The target is a CheW-like domain-containing protein from a BD1-7 clade bacterium. Its binding site combines strands, short helical segments and a long loop, and the binder is a 71-residue helical minibinder. Every structure and outcome below is computed, with no laboratory measurement behind it.

Target sequence: MTQHLQQFLHVQCQQFDLLVPVSQIHEVVGSAAAGTQADQHTLRWRDETLPVMNLTAQLTGQADQQVGDYLILSGAEGNHNVAVGVSQVVNIESLAEDAFSEIPQLDFPFNDYFDKAYVHPQRQQCIYRLKDMTLLAEVGEPT

Starting binder sequence: MSEEEELEKYLKESGLFDEKMIKAVLEVYKKRDDPKAFKELFKDVSKDSDEKNKFYDAIQMLILFLISKNQ

Predicted structure:
Amino acid sequence: MTQHLQQFLHVQCQQFDLLVPVSQIHEVVGSAAAGTQADQHTLRWRDETLPVMNLTAQLTGQADQQVGDYLILSGAEGNHNVAVGVSQVVNIESLAEDAFSEIPQLDFPFNDYFDKAYVHPQRQQCIYRLKDMTLLAEVGEPT
Amino acid sequence: MSEEEELEKYLKESGLFDEKMIKAVLEVYKKRDDPKAFKELFKDVSKDSDEKNKFYDAIQMLILFLISKNQ
Repeated sequence: MTQHLQQFLHVQCQQFDLLVPVSQIHEVVGSAAAGTQADQHTLRWRDETLPVMNLTAQLTGQADQQVGDYLILSGAEGNHNVAVGVSQVVNIESLAEDAFSEIPQLDFPFNDYFDKAYVHPQRQQCIYRLKDMTLLAEVGEPT
Repeated sequence: MSEEEELEKYLKESGLFDEKMIKAVLEVYKKRDDPKAFKELFKDVSKDSDEKNKFYDAIQMLILFLISKNQ
């Protein structure tokens, strides 16, 4: 039996480690490279003005979270792009589907963002796989 | 030993959390079926960023514990 390996971008949002399928990413734009083309609500990217979703702020409930990198993803139904802000990019992981575990039903605030968890065997740490971006388009600002 | 008692031992043996924090995480575990319970417990745990971050660290250990029990 041959296992299908998929590539994931490993990113961090403060203390949370996440995996984003590389196939969903149009580009990664560093905050420094974006410069004045980015603010808390929009990013000018090529010929588009994209809405920004600060994922670190959403996950931590802390609105003043700095964005280190923007992941350019397809938004709802694929009709537009969204700039998803994270704290930093770490590396790329290659994982098969059977490397992932179900996330326990705890109803904590970020369950809405992740569908699976990967337990890193050396670090004994959960790294969470991000859901399809269309599920993230309607999340409001943290209070 | 119950799963709650195993969780308490797991958190205590880490040496990372004081008794108040461990009690808060045990309450999250006990009330996990109530979608409003986590938000109320989070509000009560801390008014500053460092305690919120430590609470999130403890919650991630709870998640790791539960995944490990499922295997």

At the start, the binder's fourth helix makes most of the contacts, running from Asn53 near target Gln14 and Gln15 to Ile67 against target Ser101, Pro104 and Val119. Binder Arg32 and Phe38 also touch the target's long loop region. Each design is compared with its parent, the best design up to that point.

F38M + I67V likely makes a tighter binder than the starting design and becomes the parent. Both substitutions reduce bulk: binder residue 38 leaves target Phe108 and Pro109 and only grazes Gln105, while residue 67 retains only target Val119. The binder shifts, bringing its Phe42 onto target Leu106 and its Ser49 and Lys52 onto target Thr60, but losing hydrogen bonds to target Gln14 and Gln15. The repositioning may explain the gain, which cannot be assigned to either substitution.

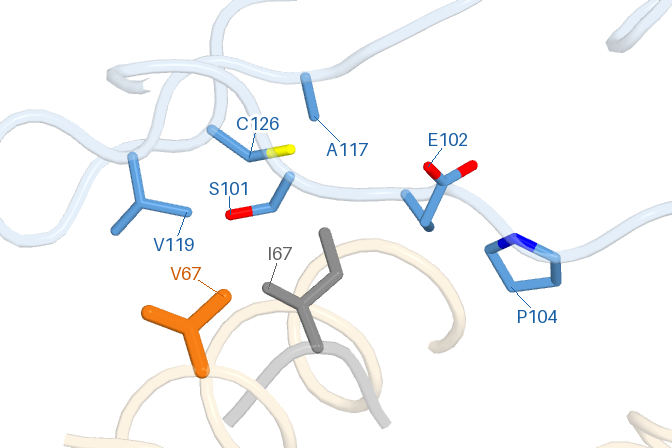
I67V near target Ser101, Pro104 and Val119, with the old side chain gray, the new one orange and target residues blue. These views use one predicted model apiece and draw its polar contacts as dashes; the text follows the consensus of the predictions, so the two can differ.

With S49T + F55L, predicted association is strongly disfavored relative to the parent. Binder Thr49 keeps the hydrogen bond to the target Thr60 backbone and adds packing on target Gln62. However, binder Leu55 lacks the phenylalanine's contact with target Leu106, and binder Phe42 also leaves that residue. Poorer coverage of this hydrophobic side chain is a plausible cause.

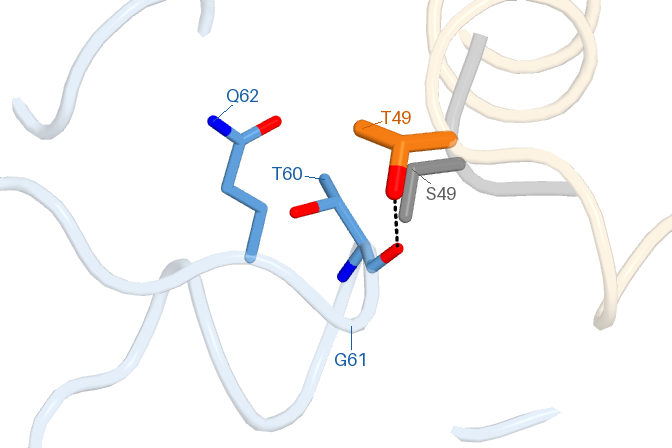
S49T beside target Thr60, Gly61 and Gln62.

F42H is predicted to weaken binding. Binder Phe42 packs on target Leu106 and Asp107, whereas the histidine hydrogen-bonds to their backbones and packs on Asp107 and Phe108. Several binder contacts with target Thr60 disappear. The new polar bonds apparently do not compensate for lost nonpolar packing.

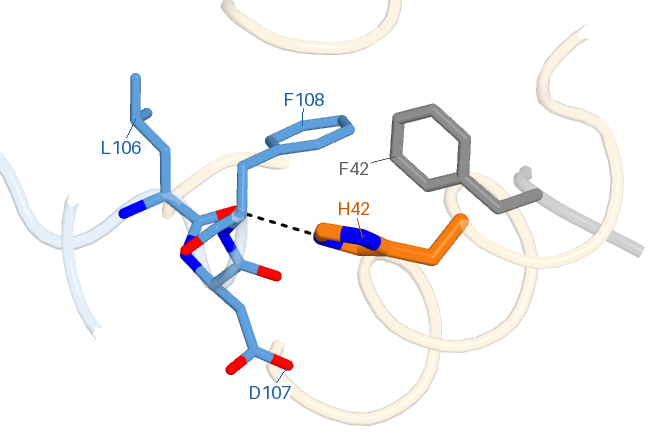
F42H near target Leu106, Asp107 and Phe108, with the old binder laid onto the new pose.

Y56M reduces modelled target engagement. Binder Tyr56 packs on target Phe16, Leu59, Thr60 and Phe110 and hydrogen-bonds to the Leu59 backbone. Methionine retains only the two phenylalanines, and the binder shifts. The site seems to prefer a broad ring with a hydroxyl to a flexible chain.

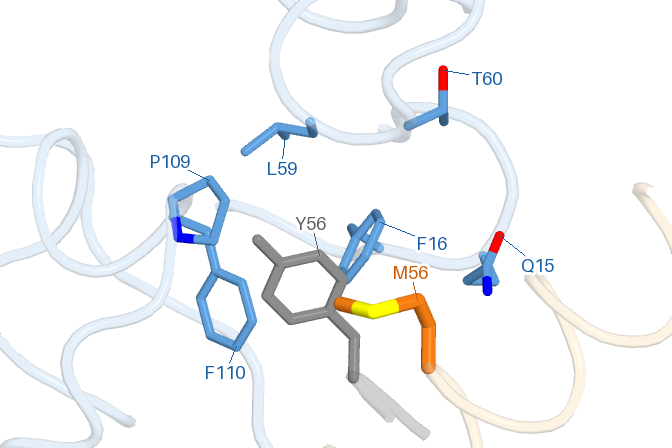
Y56M among target Phe16, Leu59, Thr60 and Phe110.

L41A greatly destabilizes the predicted complex. Neither side chain at binder position 41 touches the target consistently, so direct contacts do not explain the result. Binder Phe42, Ser49 and Lys52 lose contacts, suggesting that the leucine supports the binder's own fold.

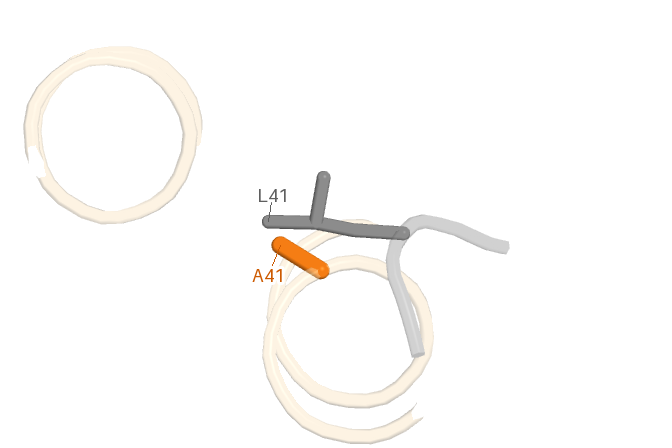
L41A, with the old binder laid onto the new pose and no target residue close enough to draw.

Judged against the parent, F55M + I59M confers sharply diminished predicted binding. In the parent, binder Phe55 packs on target Leu106 and binder Ile59 on target Pro104 and Leu106. The variant cannot be placed reliably on the target, so its contacts are unknown. Two flexible methionines may fit this patch less well than a ring and a branched side chain.

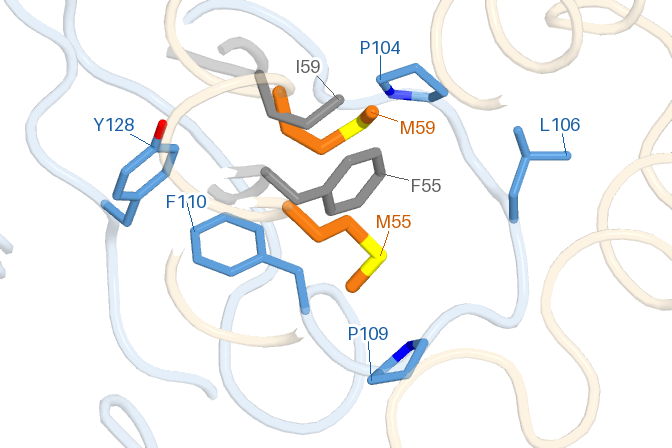
F55M + I59M near target Pro104, Leu106 and Phe110.

L64Y likely makes a much looser binder. The tyrosine keeps the leucine's contacts with target Val119, Gln124 and Gln125 and adds Cys126. The binder nevertheless moves, losing contacts at target Leu106 and Thr60. The larger ring may be accommodated against these strands only by displacing the rest of the interface.

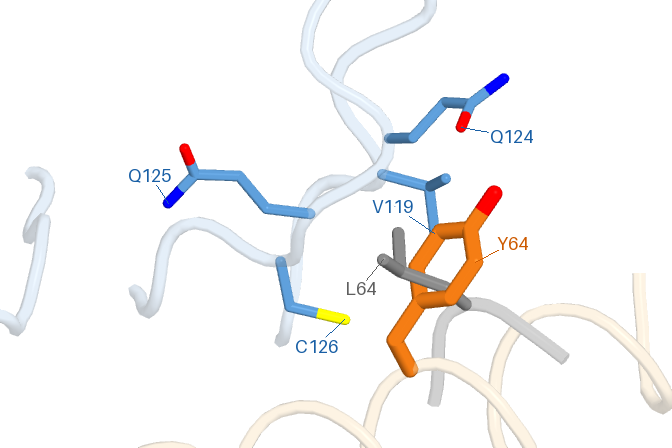
L64Y against target Val119, Gln124, Gln125 and Cys126.

For S49F + K52F, association is computed to be far less favorable than for the parent. Binder Ser49 and Lys52 both contact target Thr60 in the parent, the serine through a hydrogen bond to its backbone. No reliable arrangement emerges with the phenylalanines, which may be too bulky and nonpolar for this edge of the site.

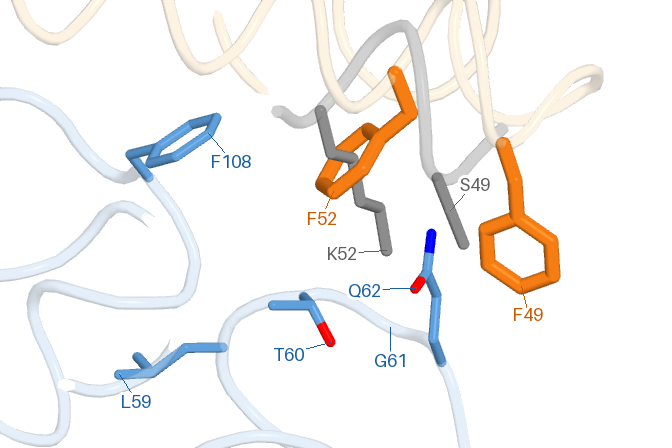
S49F + K52F near target Thr60, Gly61 and Gln62.

I63V + V67F is expected to weaken binding severely. Binder Ile63 lies among target Ile103, Pro104, Cys126 and Tyr128, and binder Val67 rests on target Val119. The variant's binding geometry is uncertain. Underfilling the first site or crowding the second could each be responsible.

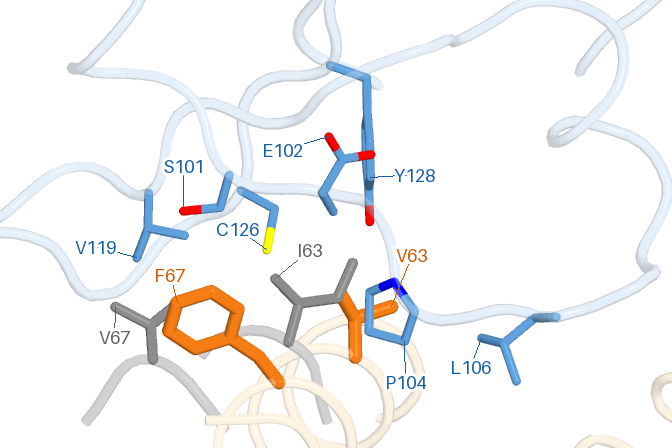
I63V + V67F near target Pro104, Val119, Cys126 and Tyr128.

The predicted effect of K39R is reduced engagement. Binder Lys39 only brushes target Asp107, while the arginine forms a salt bridge with it. The contacts do not account for the decline, although exposed charge pairs often contribute little because they compete with water.

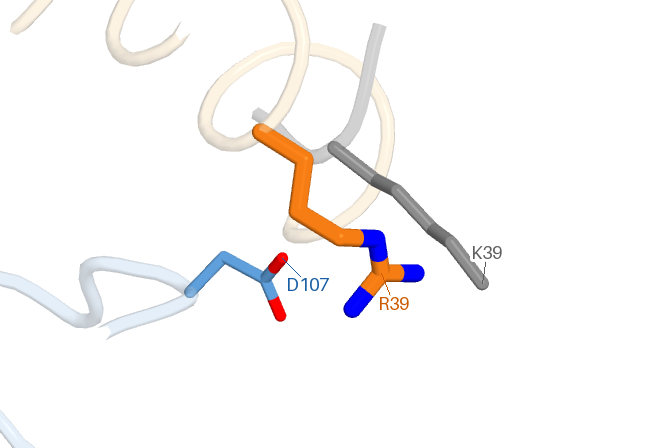
K39R beside target Asp107.

K52R + Y56F strongly destabilizes the modelled complex. Binder Arg52 keeps the packing on target Thr60 and adds a hydrogen bond to its backbone. Without the hydroxyl, binder Phe56 cannot bond to the target Leu59 backbone, and it trades Leu59 and Thr60 for Phe108 and Pro109. Together with Y56M, this suggests a role for the hydroxyl, though the arginine may also contribute.

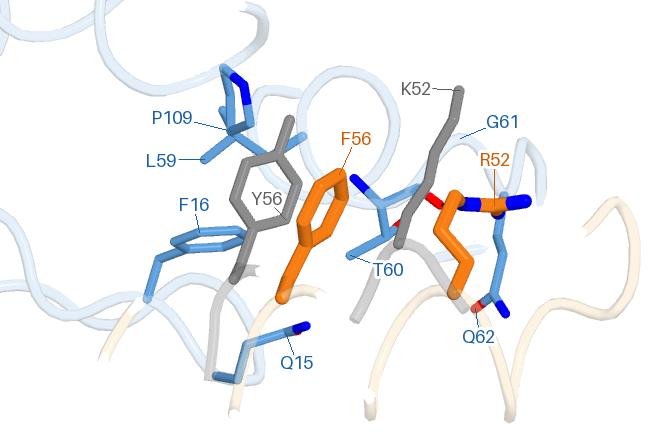
K52R + Y56F near target Phe16, Leu59, Thr60 and Pro109.

Relative to the parent, V45Q + V67L confers much poorer predicted binding. Binder Gln45 loses the valine's packing on target Phe108, while binder Leu67 adds target Pro104 to its Val119 contact. The binder shifts, and its Phe42 leaves target Leu106. Either the polar replacement or the leucine's different branching could drive the loss.

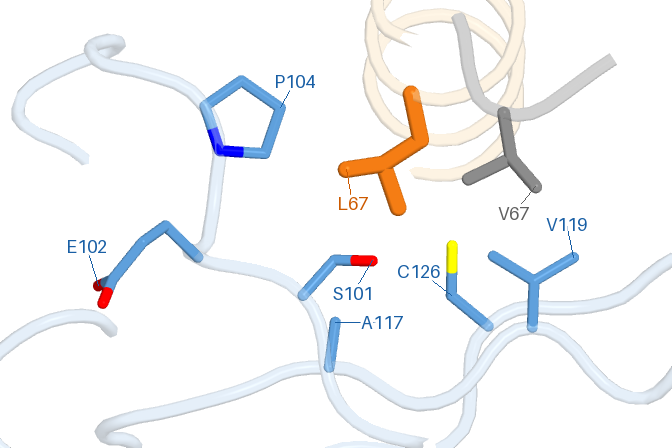
V67L near target Ser101, Pro104 and Val119.

F55W + L62M likely loosens binding considerably. Binder Trp55 loses the phenylalanine's contact with target Leu106, and binder Met62 lacks even the leucine's marginal contact with target Pro104. Smaller, more flexible and larger replacements for Phe55 have all fared poorly, suggesting a shape requirement, but none is tested alone.

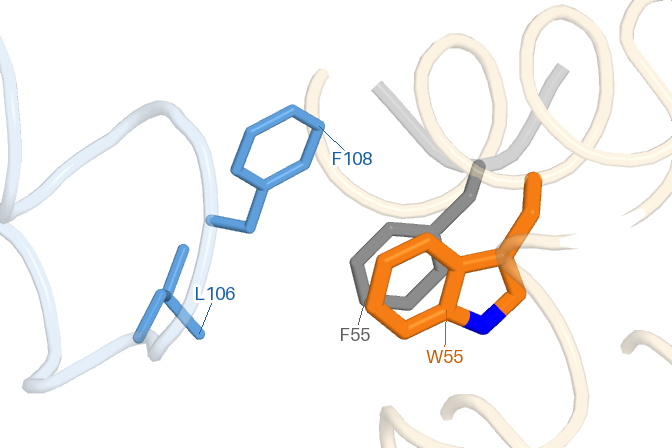
F55W near target Leu106 and Phe108.

With L66I, predicted association is favored over the parent, and this design becomes the new parent. Binder Leu66 has no persistent target contact, whereas isoleucine packs on target Pro104, perhaps because branching nearer the backbone suits the proline ring. Binder Phe42 gains target Phe110, and binder Asn53 and Tyr56 gain backbone hydrogen bonds with target Gln15 and Phe108, respectively. Contacts from binder Ser49, Lys52 and Phe55 are lost, so these appear dispensable in themselves.

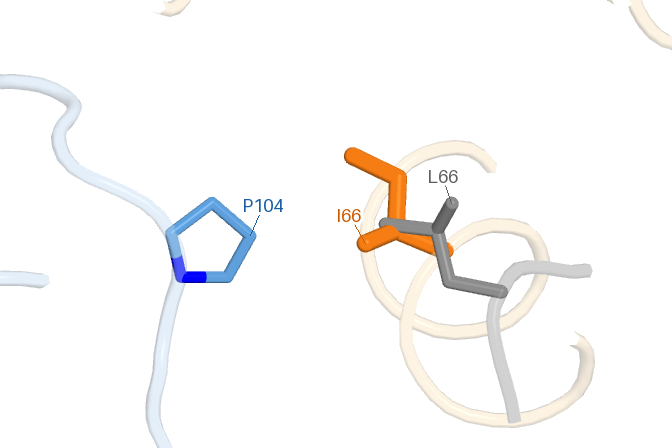
L66I beside target Pro104.

F42E + Y56F greatly weakens computed binding. Binder Glu42 exchanges packing on target Leu106, Asp107 and Phe110 for Phe108 alone, bringing a negative charge to a largely hydrophobic loop that already carries an aspartate. Binder Phe56 loses target Phe110 and the hydrogen bond to the Phe108 backbone. Both changes echo earlier losses at these positions, but their shares are unresolved.

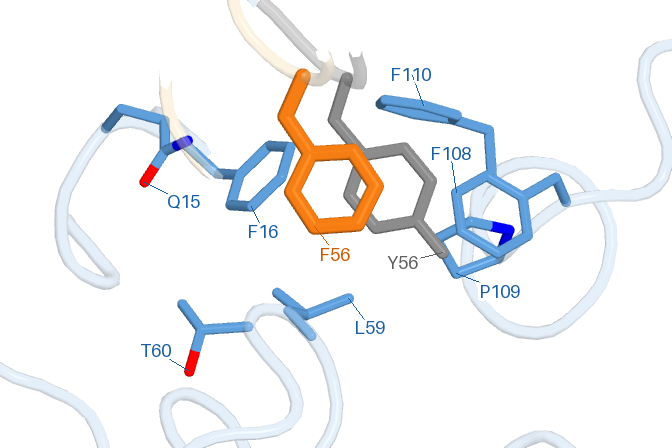
Y56F among target Phe16, Thr60, Phe108, Pro109 and Phe110.

P35V + M38N lowers predicted engagement. Binder residue 35 only skims target Gln105 before and after. Binder Met38, which packs on target Leu106 in this parent, gives way to a shorter, polar asparagine that merely grazes Gln105. Lost hydrophobic contact is a likely factor, although replacing the proline may also matter.

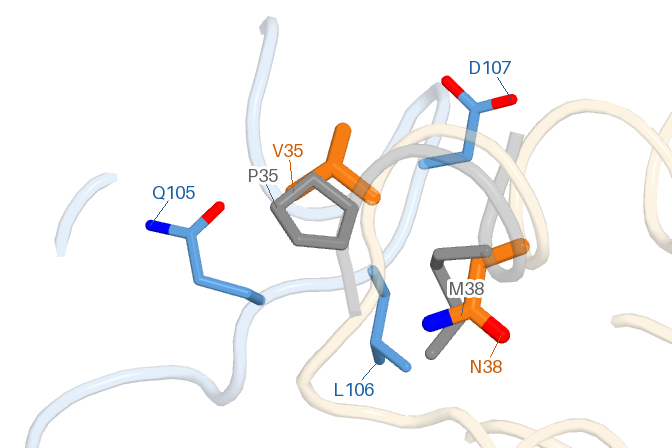
P35V + M38N near target Gln105, Leu106 and Asp107.

V67I + S68K stabilizes the predicted complex and is carried forward. Binder residue 67 returns to isoleucine and still packs on target Ser101 and Val119. Binder Ser68 hardly reaches target Val119, whereas the longer lysine hydrogen-bonds to target Gln124, on which binder Leu64 now also packs. These contacts may secure the end of the helix, though neither substitution is isolated.

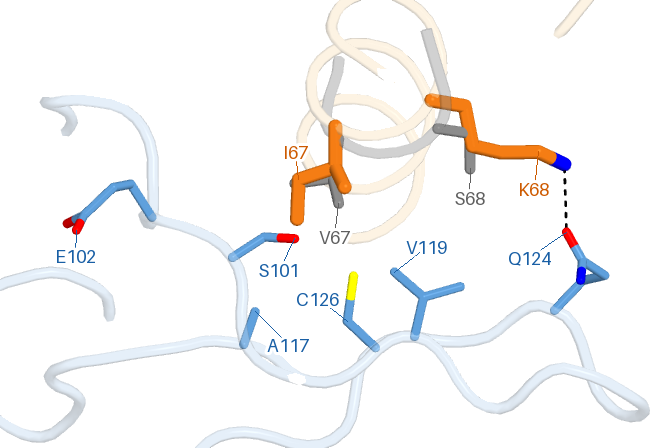
V67I + S68K near target Ser101, Val119 and Gln124.

This last design is the best overall. It differs from the start by F38M + L66I + S68K and is predicted to bind far better, through a confidently modelled interface.

Final binder sequence: MSEEEELEKYLKESGLFDEKMIKAVLEVYKKRDDPKAMKELFKDVSKDSDEKNKFYDAIQMLILFIIKKNQ

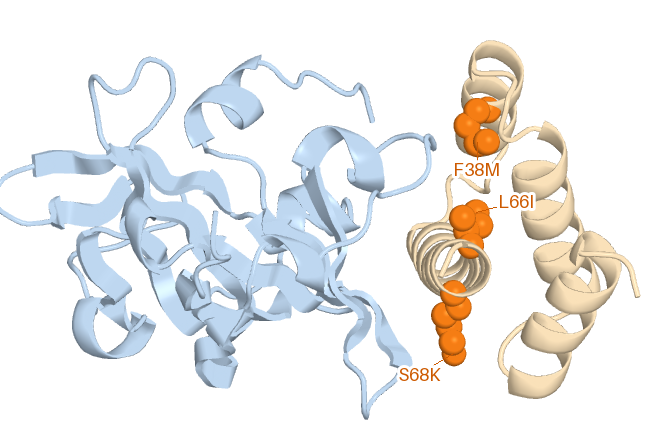
The final complex, with the target pale blue, the binder pale orange and side chains that differ from the start as orange spheres.

The predictions favor a binder that covers the target's hydrophobic stretch from Pro104 to Phe110 and the adjoining strands. On the binder, Met38 and Phe42 supply nonpolar packing on target Leu106, and Tyr56 combines ring contacts on target Phe16, Pro109 and Phe110 with a backbone hydrogen bond. Branched aliphatic side chains at binder positions 59, 63, 64, 66 and 67 cover target Pro104, Phe110, Val119, Cys126 and Tyr128. Polar binder residues complete the interface: Asn53 and Gln60 bond to target Gln15, Gln60 also to target Tyr128, and Lys68 to target Gln124.

The predictions also favor keeping binder Leu41 and, less certainly, Phe55, although neither is a steady contact in the final complex. They disfavor polar residues at binder position 42, replacement of Tyr56 and a bulky ring at 64. Paired substitutions further caution against aromatics at binder positions 49, 52 and 67 and polar residues at 38 and 45. An added salt bridge or hydrogen bond does not by itself improve predicted binding, particularly when it displaces hydrophobic packing.